# Side-chain variants of a minibinder against a DUF4440 protein

The target is a DUF4440 domain-containing protein from Archangiaceae.

Target sequence: MADREEDLVTTADEAQLRQLEQDMFSAIRTRDRQLLESILDERFELRVPGSPTADRAGFIGAILAIPGTILSVESDDLRVHVYGDVGVLTGRQHARVRLEDGTIVDDVGAFTDIALNGGWFSLTASPCQPPPDSSRARLGFTSAAAWGDG

Starting binder sequence: SKPWRILGRIVLPESLKPRPYTDEEIEAMNELVIEAGREVGRLMKSGRPEDRERAVRILRDVLKELQ

Computed backbone of the complex, before any changes:
């Protein structure tokens, strides 16, 4: 097949995307703002159905505001699909957090990530709609229910 | 070798929610986003500006339609 070279490139991209997701989990666990900003595109949006959309700053802010110690952030069933400069990653994230009172919360959720390669395409600025309520968004980004039973 | 960055994340909570999503609902969401990614990848290969614009709209729409 004349297109086996494309298969080899896709395999390398899959490995890079798996590493990107591992870096994401590590950055969340350690609350590393700079690493999070390097992983997340400046147009990043977090969508949790039934909750307001959060942008990159809102997502990072919520992680930094989690009251307690993030013990682990891991995934299982991580699957990667590569379509040229677009990647789609699916998995199930498991976050464990020890709250200030010593209570341990396990927050589990399925996630789907959309990734871009080749720098930032000129995705025009986010629609002119303000974040609906950024204070609410800080409770929903890694462990939506853990912080407010929401 | 250019860097990958995450443009968007969709989360379907499974714990600590009054109505957790079923496996079928999770797979349906995954397939919706996978199909959108495939079409965007195809459009981006063309190199035409209008195809890039359509690809961007598809990405925005898939993030909005999962409400």

None of these binders has been made or assayed, and all structures and binding effects are computed predictions.

## Tyr21Trp + Ile26Leu

The binder's Tyr21, in a loop, grazes target Pro49, while Ile26, in its first helix, rests on target Ala110. The predicted effect of mutating both is to reduce binding sharply.

Neither new side chain keeps a steady contact, and binder Glu14 stops packing against target Arg92 and Gly109. The changed shapes may unsettle this edge of the interface, though neither mutation can be singled out.

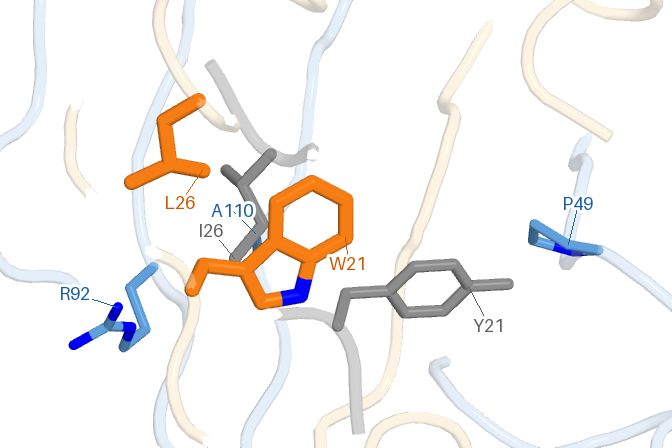
Tyr21Trp + Ile26Leu, with old side chains in gray, new ones in orange, and target Pro49, Arg92 and Ala110 in blue. Here and below, any dashes link polar atoms that lie close in one sampled model; only those that persist from model to model count as bonds in the text.

## Val11Glu

Val11 lies in the binder's strand and shares a backbone hydrogen bond with target Arg47. The computed verdict on glutamate here is that it destabilizes binding.

Glu11 keeps that bond and adds packing against target Leu46, while binder Trp4 loses target Val82. These contacts do not clearly explain the decline.

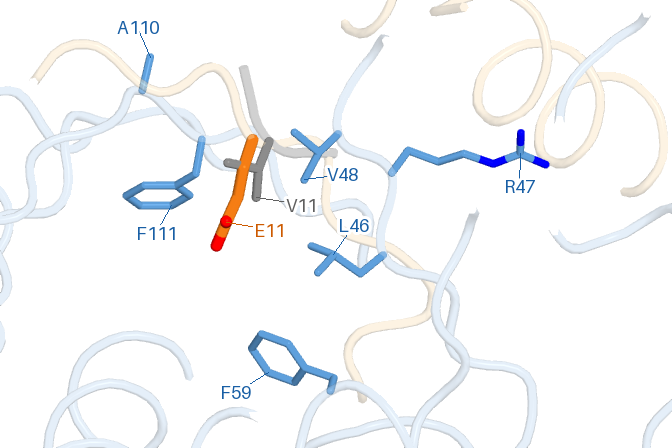
Val11Glu with target Leu46, Arg47, Val48 and Phe111.

## Ile26Gln

This variant puts a polar amide in place of the binder isoleucine that meets target Ala110. In the model, it renders the binder much less sticky toward the target.

Gln26 only brushes target Thr90 and Ala110, and binder Glu14 again loses packing. The small, nonpolar alanine probably suits a hydrocarbon partner better.

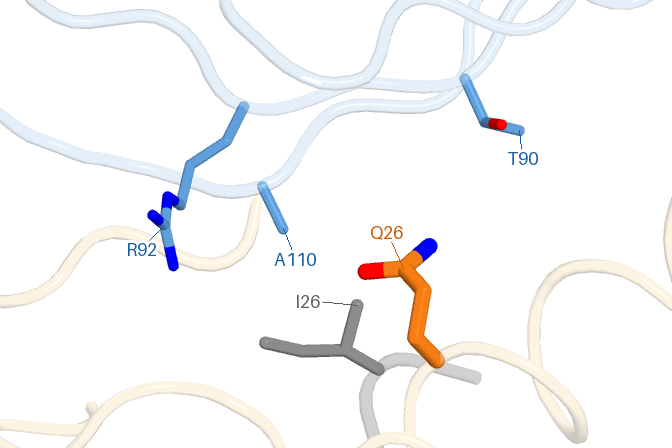
Ile26Gln with target Thr90, Arg92 and Ala110.

## Ile26Asp

The same isoleucine over target Ala110 now becomes a short, charged aspartate. One would expect this variant to bind more weakly than the parent sequence, which is still the starting design.

The binder shifts, and Asp26 packs against and hydrogen-bonds to target His81 instead. That bond may partly offset the loss of the nonpolar contact.

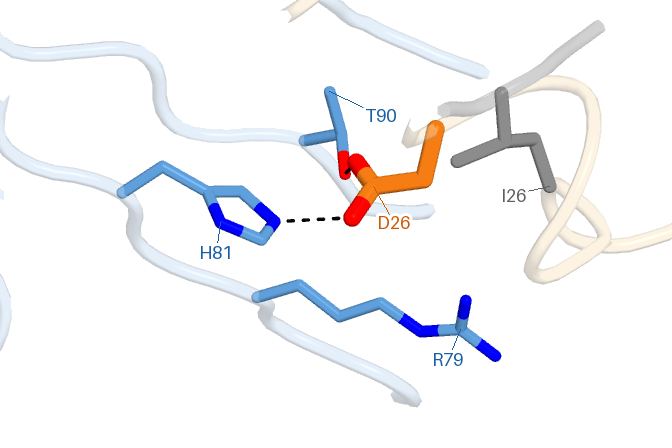
Ile26Asp with target Arg79, His81 and Thr90, the old binder overlaid on the new pose.

## Arg38Leu + Gln67Lys

Arg38, in the binder's first helix, lies against target Tyr83 and hydrogen-bonds to it, and the binder's terminal Gln67 touches target Arg47. Together, the two mutations are predicted to cut binding greatly.

Leu38 keeps the packing but cannot form the hydrogen bond, and Lys67 merely skims target Pro49 and Gly50. The missing bond could be responsible, as could repulsion between the lysine and target Arg47.

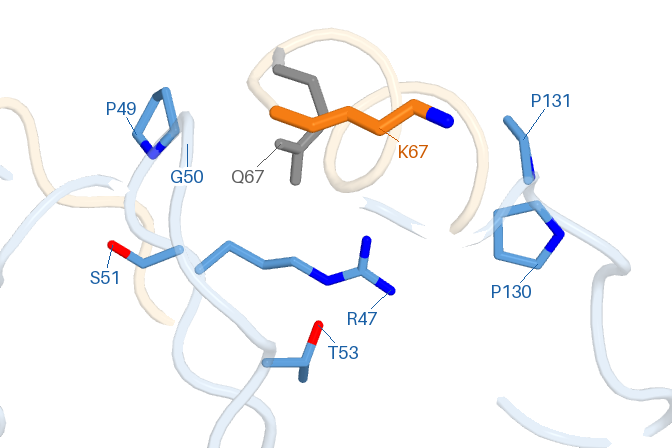
Gln67Lys with target Arg47, Pro49 and Gly50.

## Ile10Leu + Gly37Ala

The binder's Ile10, in the strand, pairs through its backbone with target Thr112. Gly37, in its first helix, scarcely reaches target Tyr83, Val86 and Val88. By prediction, the double mutation is stabilizing for binding, and this variant becomes the parent sequence.

Leu10 retains the backbone bond and leans on target Arg47, Ala37 meets target Tyr83, and binder Asp23 gains a salt bridge to target Arg92. Both mutations plausibly fill spare space, and alanine also favors a helix more than glycine does, but their shares cannot be separated.

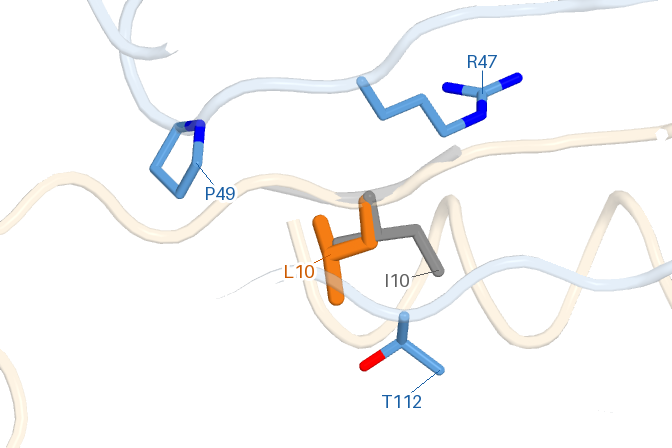
Ile10Leu with target Arg47, Pro49 and Thr112.

## Glu14Phe + Glu53Leu

Glu14, in the loop after the binder's strand, forms a salt bridge with target Arg92 and a backbone bond with Val108. Glu53, in its second helix, grazes target Phe121. Replacing both acids leaves the modelled binder far less sticky.

Phe14 spreads over target Arg92, Val108, Gly109 and Ala110, while Leu53 finds no lasting partner. The added packing may be poor compensation for the salt bridge, although an exposed leucine could also carry a cost.

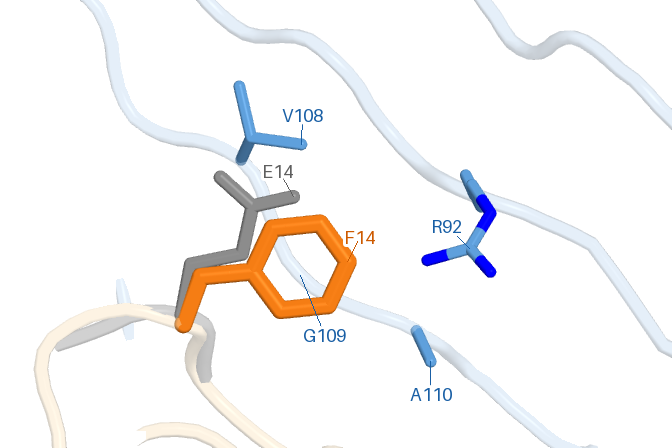
Glu14Phe with target Arg92, Val108, Gly109 and Ala110.

## Val33Met + Glu53Asp

Val33, in the binder's first helix, nestles among target Val88, Thr112 and Ile114, whereas binder Glu53 has only its glancing contact with target Phe121. One would expect the double variant to bind much more weakly than the parent sequence.

Met33 keeps target Thr112 and Ile114 but loses Val88, and Asp53 makes no steady contact. Binder Leu59 and Leu63 lose contacts too, suggesting that the longer methionine may wedge the helices away from the target's sheet.

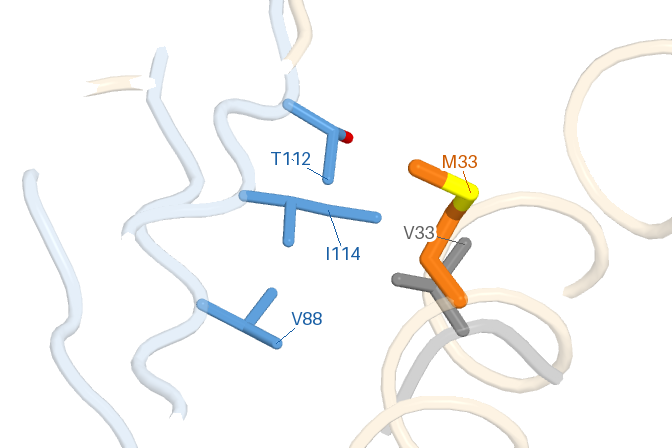
Val33Met with target Val88, Thr112 and Ile114.

## Arg38Leu + Val56Phe

Here the binder gives up Arg38, hydrogen-bonded to target Tyr83, along with Val56, which rests on target Phe121 from the second helix. What the pair does, in the prediction, is reduce binding severely.

Leu38 again touches the tyrosine without a hydrogen bond, and Phe56 lies against target Arg43 and Trp120. Binder Leu59 parts from target Val86. Both the lost bond and the added bulk may contribute.

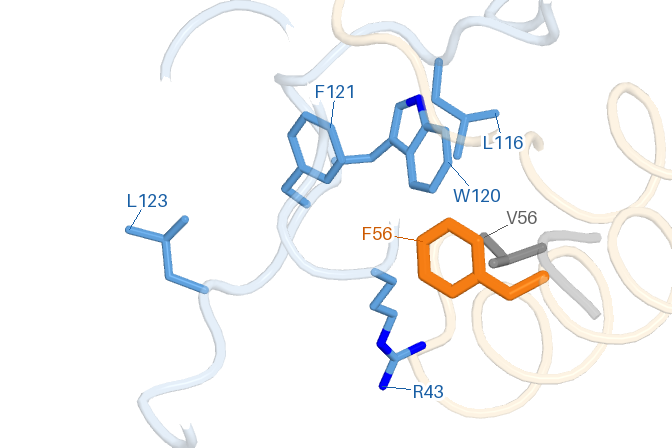
Val56Phe with target Arg43, Trp120 and Phe121.

## Arg38Val + Val62Glu

Binder Arg38, the partner of target Tyr83, changes together with Val62, a second-helix residue at the fringe of target Ile114. The computed verdict is strongly destabilizing for binding.

Val38 offers the tyrosine only packing, and Glu62 has no stable target contact. Every variant lacking Arg38 has fared badly, which suggests that its long, polar side chain matters, though each carries a second mutation.

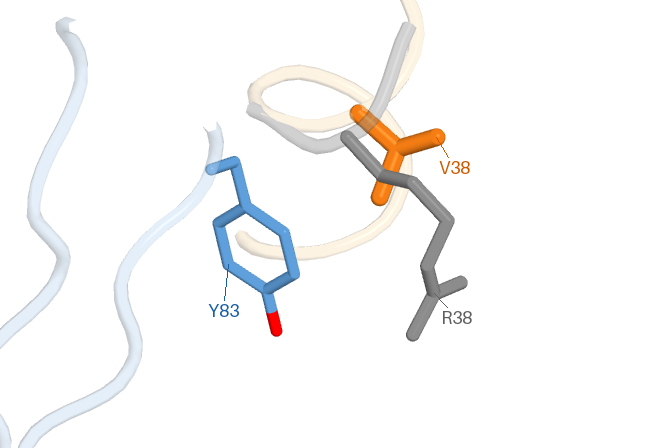
Arg38Val with target Tyr83.

## Val11Met + Leu12Tyr

In the binder's strand, Val11 bonds to the backbone of target Arg47 and touches Thr142. Binder Leu12 bonds to the backbone of target Ala110 and touches Pro49. Enlarging both is predicted to make the binder less sticky.

The binder adopts a different pose without either backbone bond. Met11 has no consistent partner, and Tyr12 meets target Val48 and Ser51. The larger pair seems to fit poorly with the original strand pairing.

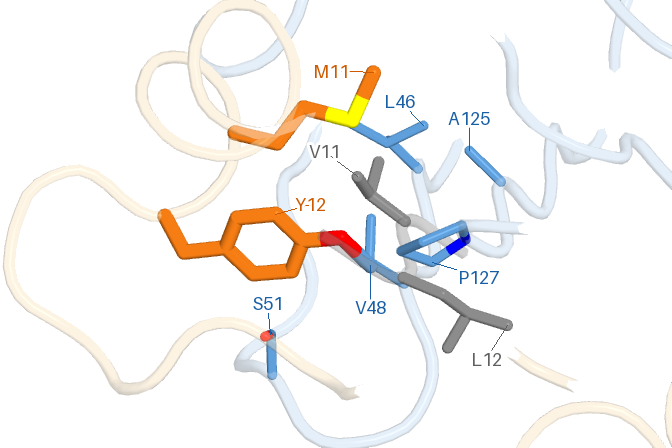
Val11Met + Leu12Tyr with target Leu46, Val48 and Ser51, the old binder overlaid on the new pose.

## Val33Ser

A small, polar serine replaces the binder valine seated on target Val88, Thr112 and Ile114. This variant is expected to hold the target far more weakly than the parent sequence does.

Ser33 hardly reaches the first two and loses Ile114 altogether. As the only mutation, it points to a need for nonpolar filling at this largely hydrophobic patch.

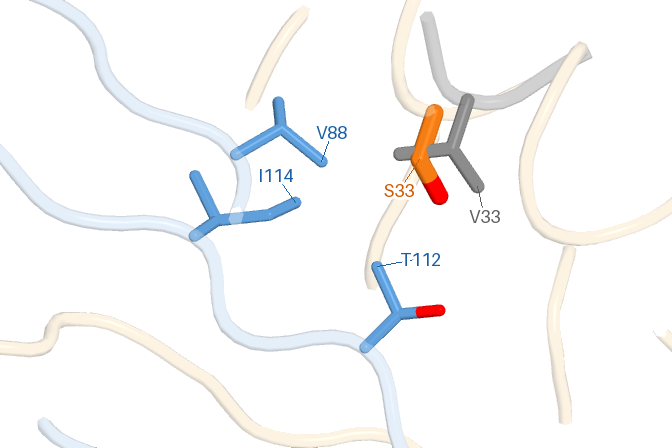
Val33Ser with target Val88, Thr112 and Ile114.

## Val56Phe

Binder Val56, in contact with target Phe121, now becomes phenylalanine with Arg38 left intact. The predicted effect is to reduce binding.

Phe56 only skims target Trp120, Thr124 and Ala125, and binder Arg60 loses its salt bridge to target Glu45. The ring probably nudges the second helix out of place. The decline is milder than with Arg38Leu + Val56Phe, implying that Arg38Leu adds its own cost.

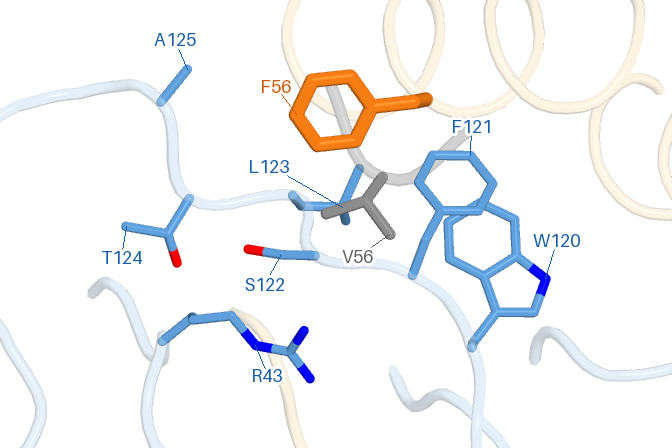
Val56Phe with target Trp120, Phe121, Thr124 and Ala125.

## Pro49Val + Gln67Arg

The binder's own Pro49, in its second helix, has no steady target contact. Its Gln67 hydrogen-bonds to target Arg47 and to the backbone of Val48 and Ser51. The two mutations are computed to be destabilizing for binding.

Val49 likewise stays out of contact, while Arg67 loses those bonds and just brushes target Arg47 and Pro49. As with lysine, a positive charge may be unwelcome beside Arg47, although removing the proline could also matter.

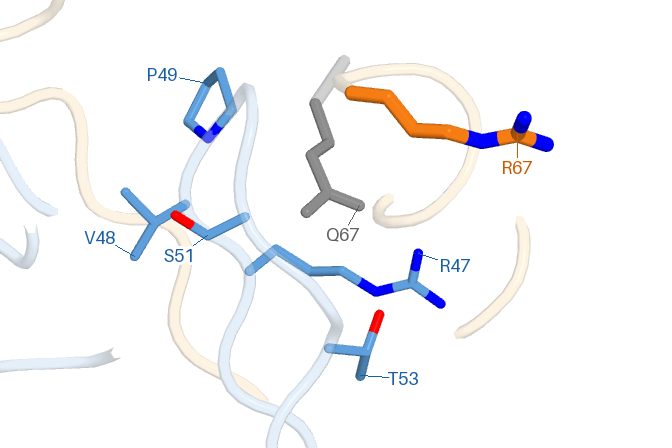
Gln67Arg with target Arg47, Val48, Pro49 and Ser51.

## Gly41Ala

Binder Gly41 sits one helical turn beyond Ala37, in marginal contact with target Tyr83 and Val86. Alanine renders the modelled binder stickier toward the target, and the mutation joins the parent sequence.

Ala41 settles against target Tyr83, with no contacts changed elsewhere. Its methyl group likely fills a small gap beside the ring and may also steady the helix.

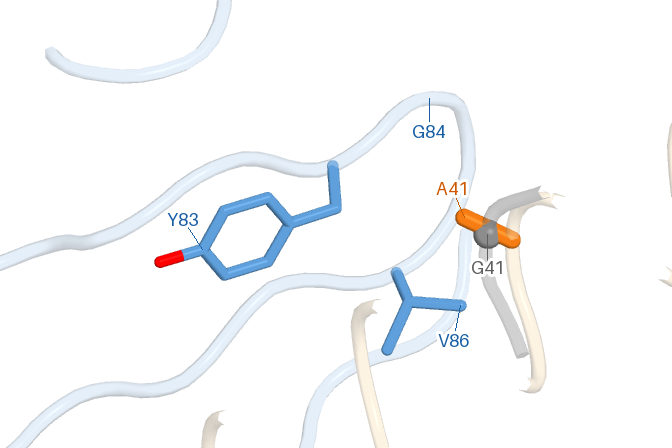
Gly41Ala with target Tyr83, Gly84 and Val86.

## Val11Glu in the current parent sequence

Binder Val11 now touches target Thr142 as well as bonding to the backbone of Arg47. One would expect the glutamate variant to bind about as tightly as the parent sequence, which stays unchanged.

Glu11 preserves the backbone bond and exchanges target Thr142 for Leu46 and Phe141. The phenylalanine contact, absent from the earlier Val11Glu variant, may help explain why the same mutation fares differently here.

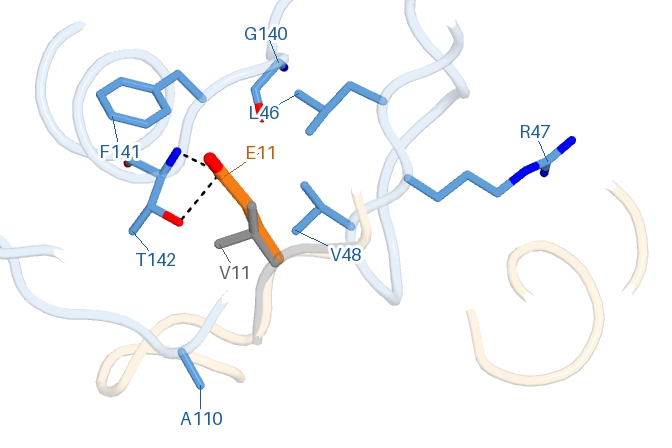
Val11Glu with target Leu46, Arg47, Phe141 and Thr142.

## Ile10Leu + Gly37Ala + Gly41Ala

The best design carries these three mutations. It is predicted to bind far better than the starting design, and its interface is modelled with confidence.

Final binder sequence: SKPWRILGRLVLPESLKPRPYTDEEIEAMNELVIEAAREVARLMKSGRPEDRERAVRILRDVLKELQ

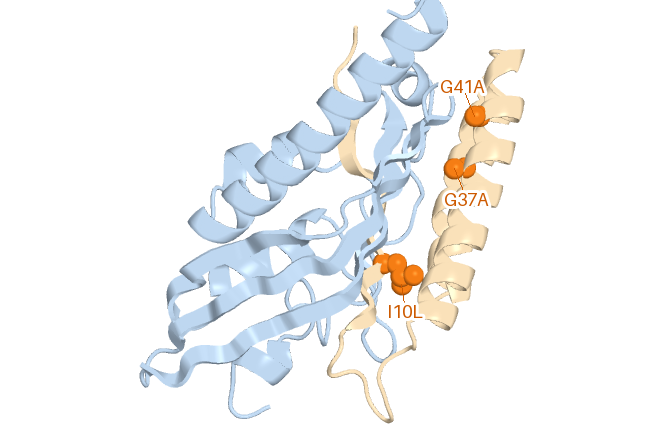
The final complex, with the target in pale blue, the binder in pale orange, and Ile10Leu, Gly37Ala and Gly41Ala as orange spheres.

## What the target favors

The predictions favor a binder strand held by backbone hydrogen bonds to target segments around Glu45 to Arg47 and Ala110 to Leu116. Along it, binder Trp4 and Ile6 cover hydrophobic surface, and Arg9 forms salt bridges with target Glu21 and Asp113. These three are never varied, so their importance is inferred from contacts alone. Leucine at binder position 10 adds packing against target Arg47, though it is introduced only alongside Ala37.

On the binder's helices, the predictions favor compact nonpolar side chains: Ile26 against target Ala110, Val33 against target Val88, Thr112 and Ile114, Val56 near target Trp120 and Phe121, and alanines at 37 and 41 against target Tyr83. Polar binder residues appear preferable at the edges, with Glu14 beside target Arg92, Arg38 beside target Tyr83 and Gln67 beside target Arg47, although that evidence comes from paired mutations.

In the binder, the predictions argue against polar residues at 26 and 33, a bulky ring at 56, enlarging 11 and 12 together and, less certainly, a longer side chain at 33 or a positive charge at 67. The predicted gains come from small changes that close gaps while preserving the strand pairing.